Researcher: The target is a bacterial DUF6985 domain-containing protein.

Target sequence: MKMNRKINDSIFGEMEYKFGWFKKEILNLWGNEYEVIIKALTYNENNITEAQRDSYLKLKNNINEISDKSLDFLKDYIVKNYKEKIERKEIFKLVFPKMILFKQNGDFGILCDTSLDEENGFVIIISPKYEVGIQDIFL

Starting minibinder: EEETREEMEELLDRFMEVLEEDDEDGNEEWFLEMLEKLEEIMEYFEERGADVDILLKLMRAMRKFRERLRRLRRR

Predicted starting complex, target first:
């Protein structure tokens, strides 16, 4: 039987396997449209888990709430760790969403590039709880 | 086959150690050598598969290497 690097998942839709299942998708975050990678990590080409599917639906069905809360947590993180007063509208000039990463247990977060820490980047963890830090805390 | 996998996992760990050291980044030859090692690691795991822990390490390695390369290009 031939191995297939592509699937059409019932919830995620069409995805390709390369170090996890991935696709590109445009999301509305922080008043902007961003093309991000949607990535669901699995061992090899094993199936996407139901927990990952549930989390993707949570993202899509609650995108406005997630956008607002993620921006608030990101602002608080930046103020605390860089001691800057910064308005919400200035944050999206410094932090750029690049990937939504879904772990097999359904935990997920927004991986971002940022001029504030180019080497490490930021992550905004949404599940299991809202938390912001360098990407390594989620990788 | 298992010995080769362990060798690749050790190579990935060593690759990460080199990238995490605050050393004097090398010249173009250093980056070419590091790129060859990263490509060997990635090709192995792409063909043979990787567990999630390895995938996470690869994501960290690729980001750190990319940012080191960007610094070299600014010089």
């Amino acid at each position: 039987m031939k191995m297939n690097r592509k699937i059409n998942d019932s919830i995620f839709g069409e995805m390709e396997y390369k170090f996890g299942w991935f696709k590109k998708e445009i999301l509305n975050l922080w008043g902007n449209e961003y093309e991000v990678i949607i990535k669901a990590l699995t061992y090899n080409e094993n199936n996407i888990t139901e927990a990952q599917r549930d989390s993707y639906l949570k993202l899509k069905n609650n995108i406005n709430e997630i956008s607002d809360k993620s921006l608030d947590f990101l602002k608080d993180y930046i103020v605390k760790n860089y001691k800057e007063k910064i308005e919400r509208k200035e944050i999206f000039k410094l932090v750029f969403p690049k990937m939504i990463l879904f772990k097999q247990n359904g935990d997920f977060g927004i991986l971002c590039d940022t001029s504030l820490d180019e080497e490490n980047g930021f992550v905004i963890i949404i599940s299991p709880k809202y938390e912001v830090g360098i990407q390594d805390i989620f990788l | 086959e298992e010995e080769t996998r362990e060798e690749m996992e050790e190579l990935l760990d060593r690759f990460m150690e080199v990238l995490e050291e605050d050393d004097e980044d090398g010249n173009e030859e250093w980056f070419l050598e590091m790129l060859e090692k990263l490509e060997e690691i990635m090709e192995y795991f792409e063909e043979r598969g990787a567990d999630v822990d390895i995938l996470l390490k690869l994501m960290r390695a690729m980001r750190k290497f990319r940012e080191r390369l960007r610094r070299l290009r600014r010089r």

Modeller: None of these binders has been made or tested, so every structure and effect on binding is a prediction.

Researcher: The first round is p.Val52Glu. In the binder's third helix, Val52 rests against the target's Leu41, Thr42 and Gln104. What happens?

Modeller: The substitution is predicted to strengthen binding, and this becomes the working design. Glu52 keeps Leu41, reaches target Lys103, and hydrogen-bonds to both the side chain and backbone of Gln104. Binder Leu56 also gains Lys103, although Ala50 loses its hydrogen bonds to target Asn44. Glutamate probably suits the spot because its stem can cover leucine while its tip accepts hydrogen bonds.

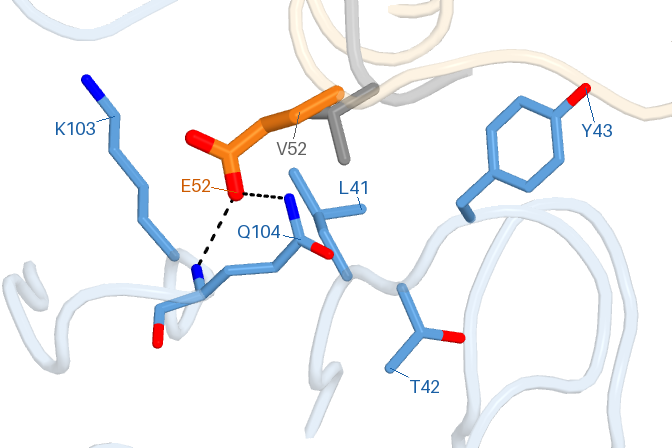
Binder p.Val52Glu near target Leu41, Lys103 and Gln104, with the old side chain gray, the new one orange and target residues blue. These views use one predicted model apiece and draw its polar contacts as dashes; the text goes by what most predictions agree on, which may be fewer bonds.

Researcher: What about p.Glu52Asn, replacing that glutamate on the target's Leu41, Lys103 and Gln104?

Modeller: That is a much poorer predicted binder, so Glu52 stays. Asn52 still hydrogen-bonds to Gln104, but loses its backbone along with Leu41 and Lys103. Binder Leu56 comes off Lys103 too. Polarity alone seems insufficient: the shorter, neutral side chain apparently cannot span the site.

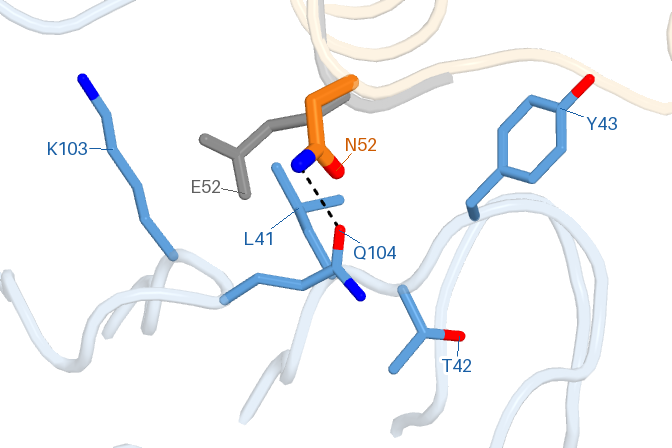
Binder p.Glu52Asn with target Leu41, Lys103 and Gln104.

Researcher: Further along that helix comes p.Lys64Arg + p.Arg68Phe. Both old residues touch target Glu119; Lys64 forms a salt bridge with Asp136, and Arg68 with Glu119 itself.

Modeller: Predicted binding is about unchanged, and the pair is not kept. Arg64 preserves the Asp136 bridge and hydrogen-bonds to target Asn120, while Phe68 finds no lasting partner. Binder Arg66 gains a bridge to target Asp113, which may offset the one lost.

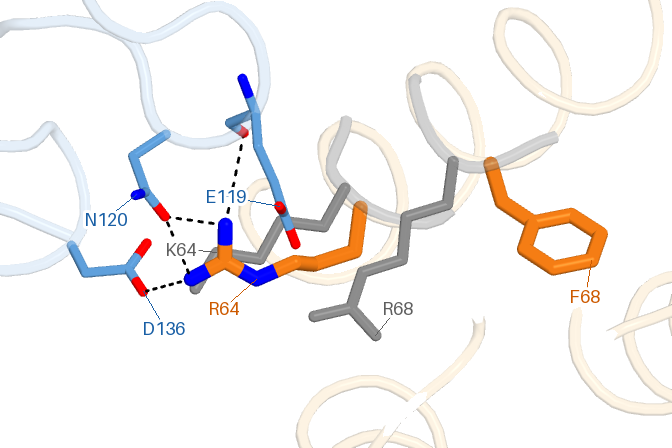
Binder p.Lys64Arg + p.Arg68Phe with target Glu119, Asn120 and Asp136.

Researcher: How does p.Leu56Trp fare? Leu56, in the third helix, sits against the target's Leu41, Lys103 and Leu139.

Modeller: It is predicted to weaken binding sharply and is dropped. The binder cannot be placed reliably on the target, so there are no new contacts to describe. The indole ring may simply be too bulky for the space leucine fills.

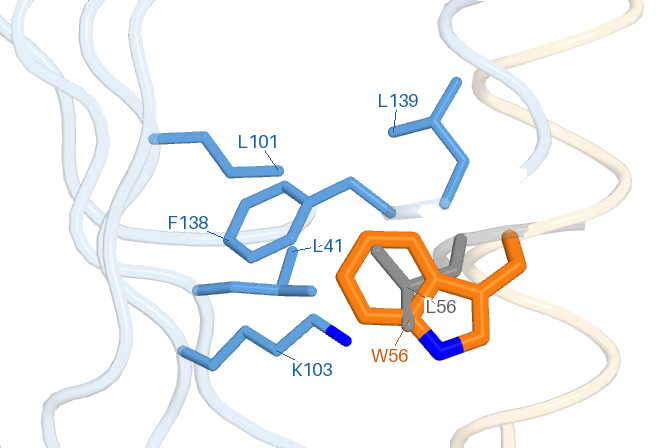
Binder p.Leu56Trp with target Leu41, Leu101, Lys103 and Leu139.

Researcher: In the second helix, Glu46 lies against target Phe19. What does reversing its charge with p.Glu46Arg do?

Modeller: The change is computed to be neutral, so Glu46 remains. Arg46 still meets Phe19 and also touches target Lys2, bringing positive charges together, while binder Arg68 loses its Glu119 bridge. Either long side chain can presumably lay its stem on the aromatic ring, whatever its charge.

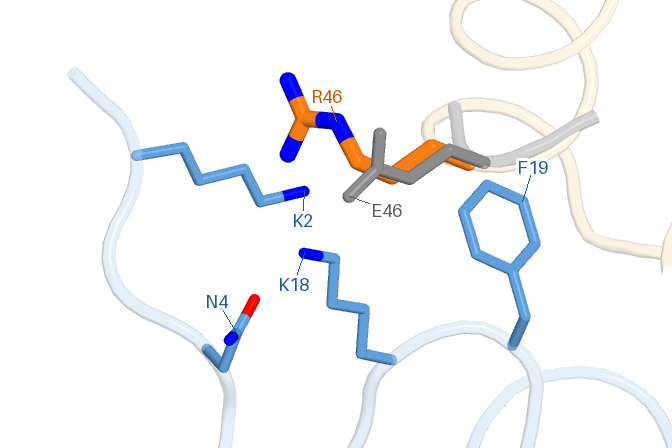
Binder p.Glu46Arg with target Lys2 and Phe19.

Researcher: Next is p.Arg63Asn in the third helix. Arg63 hydrogen-bonds to the backbone of the target's Glu119 and Asn120, and leans on Asn120 and Gln135.

Modeller: It is neither a better nor a poorer predicted binder, and Arg63 is retained. Asn63 exchanges those contacts for a hydrogen bond to Gln135, and Arg68 again loses its bridge. The arginine's network may contribute less than its appearance suggests.

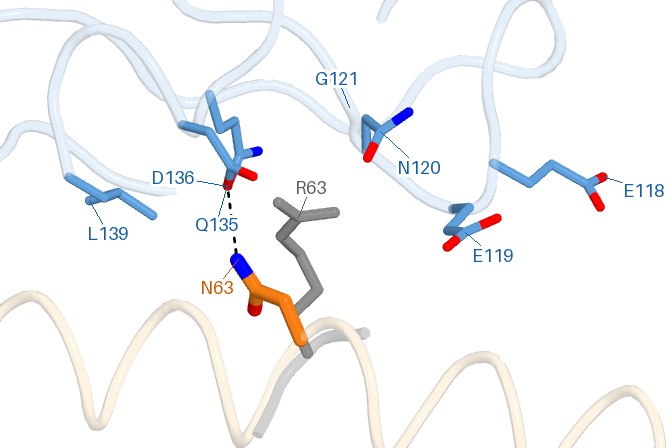
Binder p.Arg63Asn with target Glu119, Asn120 and Gln135.

Researcher: And p.Leu12Tyr? Leu12 belongs to the first helix and has no regular contact with the target.

Modeller: This is computed to be unfavorable and is discarded. Tyr12 stays clear of the target too, yet the interface shifts. Binder Leu55 loses target Phe19 and Leu41, and Leu58 loses Phe19, while Glu43 gains Phe19 and Glu46 gains Tyr17. The larger ring may disturb how the binder's helices fit together, displacing those leucines indirectly.

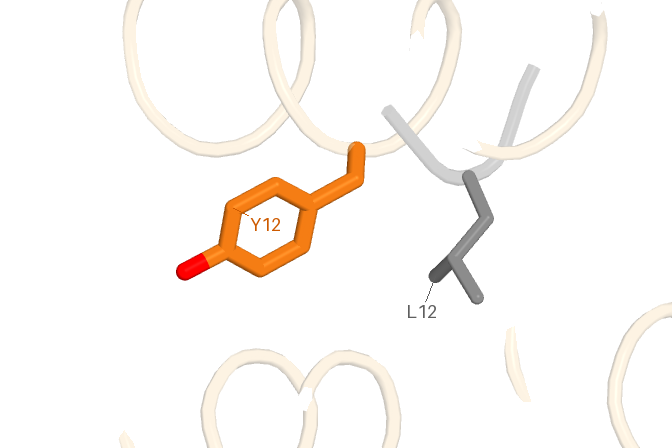
Binder p.Leu12Tyr, with no target residue near enough to draw.

Researcher: In the loop before the third helix, Asp51 touches target Tyr43. What comes of p.Asp51Leu?

Modeller: Predicted binding hardly moves, and the working design stands. Leu51 touches the same tyrosine, while Glu52 loses its bond to the side chain of target Gln104 and Arg68 its Glu119 bridge. A hydrophobic group seems to add little at this loop position.

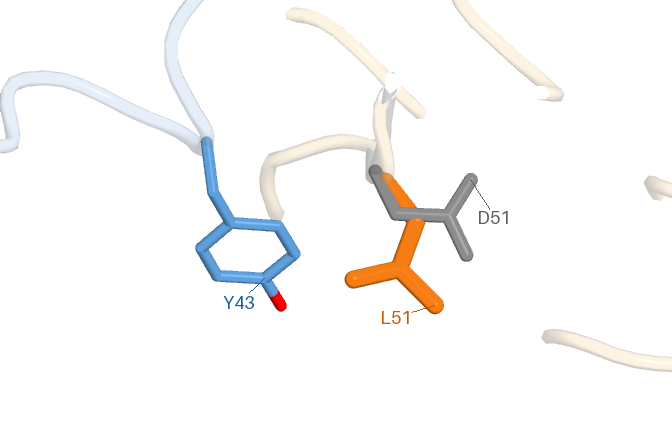
Binder p.Asp51Leu with target Tyr43.

Researcher: Then p.Glu46Asp + p.Leu72Ala. Glu46 has its contact with target Phe19, and Leu72, late in the third helix, has no persistent target partner.

Modeller: Together they give a better predicted binder, which becomes the working design. Asp46 touches the target's Tyr17, Phe19 and Tyr43 and hydrogen-bonds to Tyr17 and the Asn44 backbone, including a bond between main chains. Ala72 remains out of contact. Binder Leu55 moves from Phe19 to Tyr43, Asp51 leaves Tyr43, and Glu52 loses its bond to the Gln104 side chain. The shorter acid may let the second helix settle closer, but neither substitution appears alone, so the credit cannot be divided.

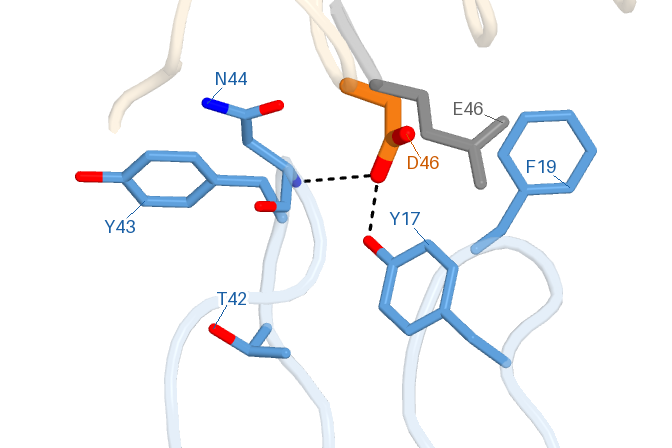
Binder p.Glu46Asp with target Tyr17, Phe19, Tyr43 and Asn44, the old binder overlaid on the new pose.

Researcher: Met59, in the third helix, nestles against the target's Leu101 and Leu139. How about p.Met59Leu?

Modeller: No real change in binding is predicted, so methionine stays. Leu59 only grazes those leucines and the target's Lys39 and Leu41. The patch appears to tolerate a shorter hydrophobic side chain with looser contact.

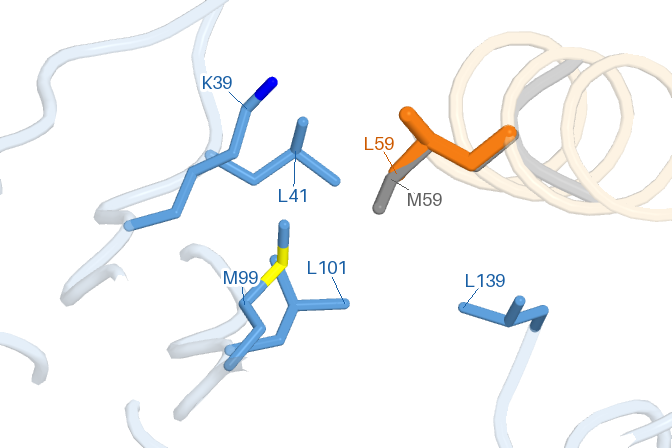
Binder p.Met59Leu with target Lys39, Leu41, Leu101 and Leu139.

Researcher: What of swapping neighboring charges in that helix, p.Arg66Glu + p.Glu67Arg? Arg66 currently has no stable target contact. Glu67 touches the target's Glu118 and Glu119 and lies near the similarly charged Asp113.

Modeller: The swap is predicted to weaken binding and is set aside. Arg67 bridges to Asp113 and hydrogen-bonds to Gln135 and the backbone of Glu119 and Asn120, while Glu66 makes no lasting contact. However, binder Arg63 loses its Asp113 bridge, Leu55 loses target Leu41, and Met59 loses Leu139. The new polar contacts, including a bridge from binder Arg70 to Asp113, may come at the expense of hydrophobic packing.

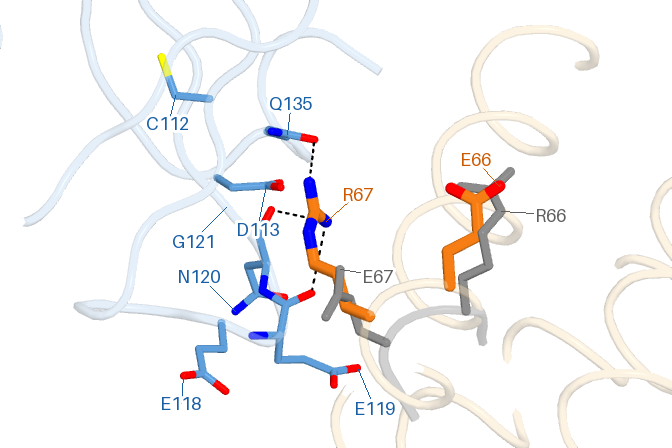
Binder p.Arg66Glu + p.Glu67Arg with target Asp113, Glu119, Asn120 and Gln135.

Researcher: Leu55, early in the third helix, contacts the target's Leu41 and Tyr43. What does p.Leu55Lys do?

Modeller: It comes out level in predicted binding and is not adopted. Lys55 lies along Phe19 and Leu41 and hydrogen-bonds to Tyr17 and the backbone of Thr42 and Tyr43. Binder Asp46 gives up its Tyr17 contacts and bridges to target Arg5. Lysine's long stem probably stands in for leucine, with the polar gains and losses cancelling.

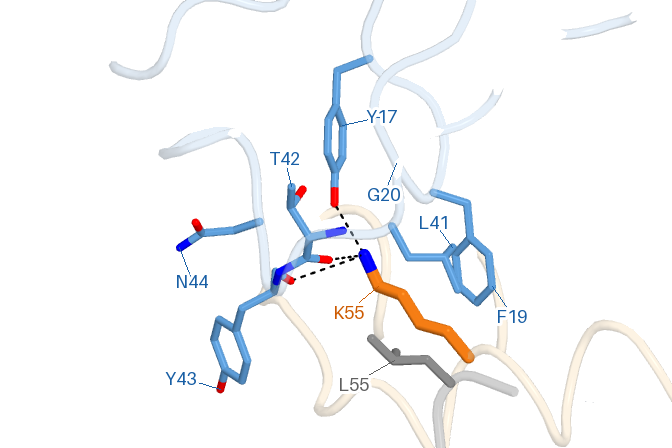
Binder p.Leu55Lys with target Tyr17, Phe19, Leu41, Thr42 and Tyr43.

Researcher: Now p.Glu39Arg + p.Leu55Val. Glu39, in the second helix, touches target Phe19, and Leu55 again starts against Leu41 and Tyr43.

Modeller: The pair is computed to be unfavorable, so both old residues remain. Arg39 leaves the interface, Val55 meets Phe19 and Leu41, and binder Asp46 loses target Tyr17 and Tyr43. Valine's short reach might upset the fit, but the charge reversal could equally be responsible.

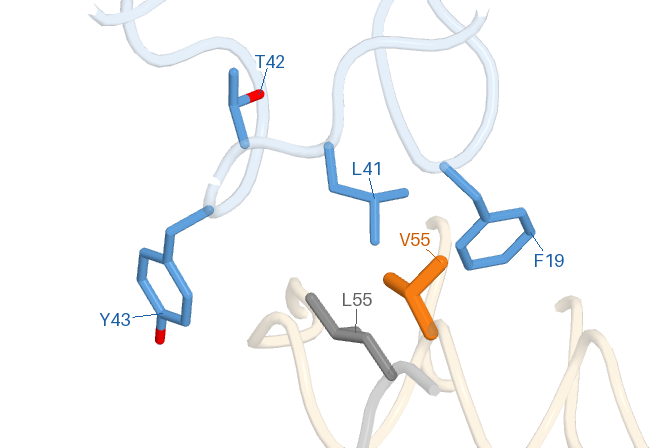
Binder p.Leu55Val with target Phe19, Leu41 and Tyr43.

Researcher: In the third helix, Arg60 lies across the target's Asp136 and Leu139 and hydrogen-bonds to the Leu139 backbone. And with p.Arg60Met?

Modeller: The computed effect is negligible, and arginine is kept. Met60 touches both residues without the hydrogen bond, while binder Met59 slips off Leu139. A long stem may matter more here than a charged tip.

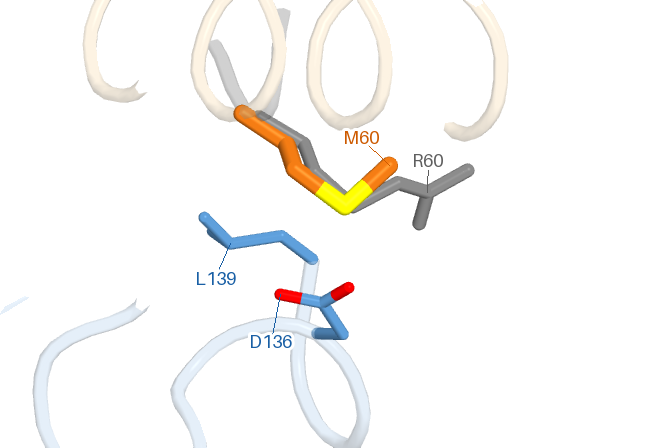
Binder p.Arg60Met with target Asp136 and Leu139.

Researcher: How about p.Tyr44Trp + p.Glu67Arg? Tyr44, in the second helix, does not engage the target, while Glu67 sits by its Asp113, Glu118 and Glu119.

Modeller: This is an equivalent predicted binder and is not carried forward. Trp44 stays off the target. Arg67 keeps the glutamate contacts and bridges to Asp113, so relieving the apparent repulsion brings no evident gain in this pair. That hints that p.Arg66Glu contributed to the earlier loss, though neither round isolates it.

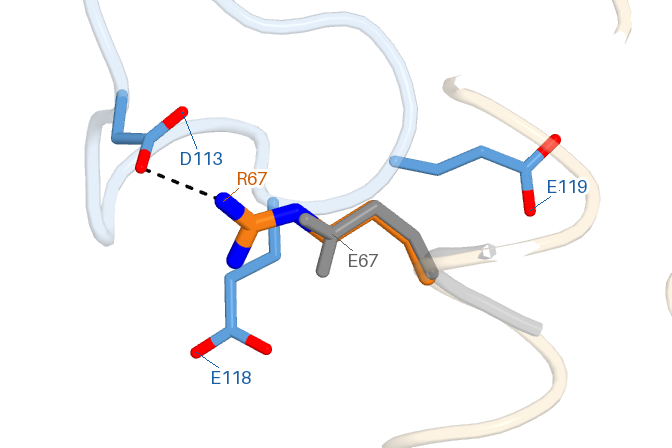
Binder p.Glu67Arg with target Asp113, Glu118 and Glu119.

Researcher: Next, p.Met42Tyr + p.Ala50Ser. Met42, in the second helix, rests on target Phe19, and Ala50, in the loop, just brushes Tyr43.

Modeller: Binding is predicted to stay much the same, as does the working design. Each new residue keeps its predecessor's contact. Elsewhere, binder Met59 takes over target Leu41 from Leu55, Asp46 leaves Phe19, and Glu52 regains its bond to the Gln104 side chain. An aromatic ring seems acceptable beside Phe19, without an obvious advantage.

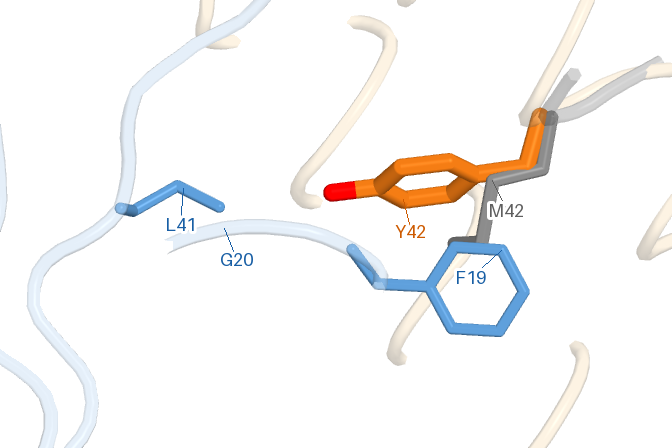
Binder p.Met42Tyr with target Phe19 and Leu41.

Researcher: What does p.Glu52Pro do? Glu52 still touches the target's Leu41, Lys103 and Gln104 and bonds to the Gln104 backbone.

Modeller: Proline is predicted to weaken binding, so glutamate stays. Pro52 holds none of those contacts, and target Leu41 passes from binder Leu55 to Met59. Like valine and asparagine, proline probably lacks glutamate's combination of reach and an acidic tip.

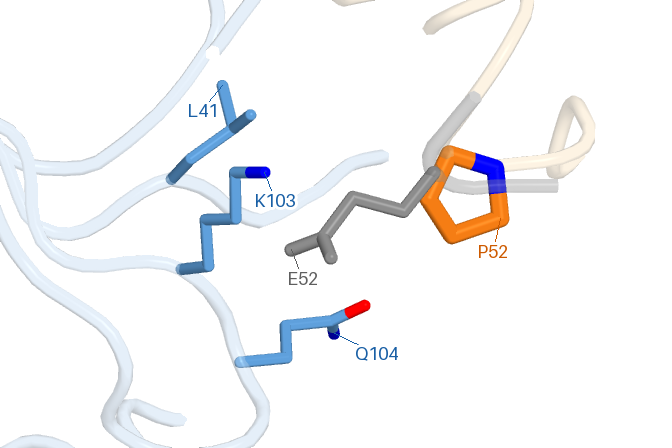
Binder p.Glu52Pro with target Leu41, Lys103 and Gln104.

Researcher: And p.Glu43Asp + p.Gly49Asp? Glu43, in the second helix, lies against target Phe19, and Gly49, in the loop, skims Tyr43.

Modeller: They are computed to be strongly unfavorable and are not kept. Asp43 makes only glancing contact with Phe19, as does Asp49 with Tyr43 and Asn44. Binder Asp46 loses Tyr43, its Tyr17 hydrogen bond and its main-chain bond to Asn44. Replacing glycine may restrict the loop and misalign Asp46, although the shortening at position 43 could also be the cause.

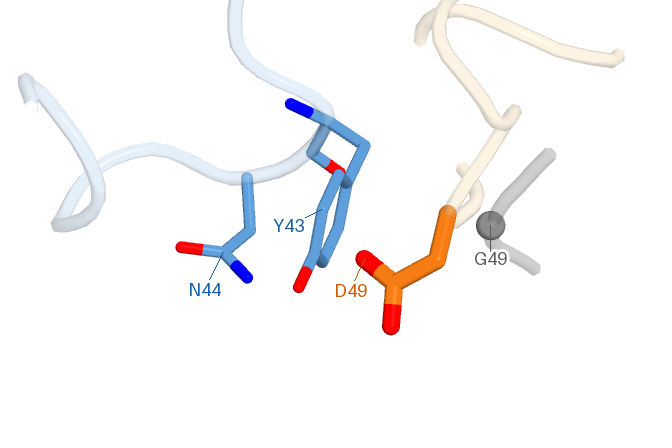
Binder p.Gly49Asp with target Tyr43 and Asn44.

Researcher: Which design comes out best overall?

Modeller: The one carrying p.Glu46Asp + p.Val52Glu + p.Leu72Ala. It is a far better predicted binder than the start, with a confidently modelled interface.

Its sequence: EEETREEMEELLDRFMEVLEEDDEDGNEEWFLEMLEKLEEIMEYFDERGADEDILLKLMRAMRKFRERLRRARRR

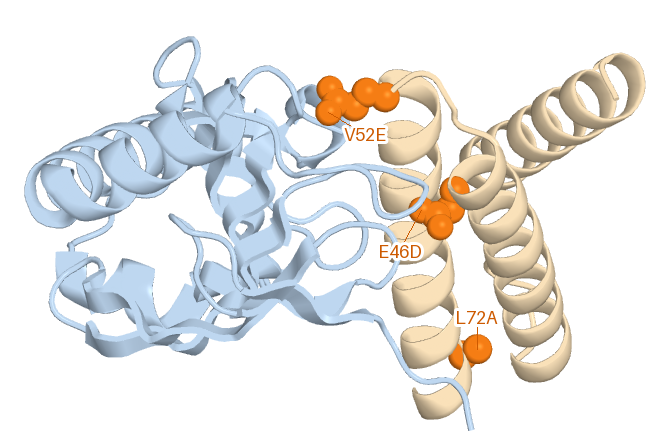
The final complex, with the target pale blue, the binder pale orange and side chains that differ from the start as orange spheres.

Researcher: So what does this target want from a binder?

Modeller: The predictions favor a hydrophobic center with well-placed acids beside it. Binder Leu55, Leu56 and Met59 cover the target's Leu41, Tyr43, Leu101 and Leu139. Leucine suits position 56, while 55 also accepts lysine and 59 leucine. The clearest preference is glutamate at 52, reaching target Lys103 and the Gln104 backbone. Aspartate at 46, favored together with Ala72, links to target Tyr17 and Asn44, while binder residues 39, 42 and 43 lay fairly long side chains on Phe19.

Binder Arg60, Arg63, Lys64, Arg68, Arg71 and Arg74 face the target's acidic Asp113, Glu118, Glu119 and Asp136, but replacements at 60, 63, 64 and 68 make little predicted difference. The predictions argue against tryptophan at 56, asparagine or proline at 52, and tyrosine at 12, even though that position lies outside the interface. They also disfavor three pairs whose members cannot be blamed separately: p.Arg66Glu + p.Glu67Arg, p.Glu39Arg + p.Leu55Val and, most strongly, p.Glu43Asp + p.Gly49Asp.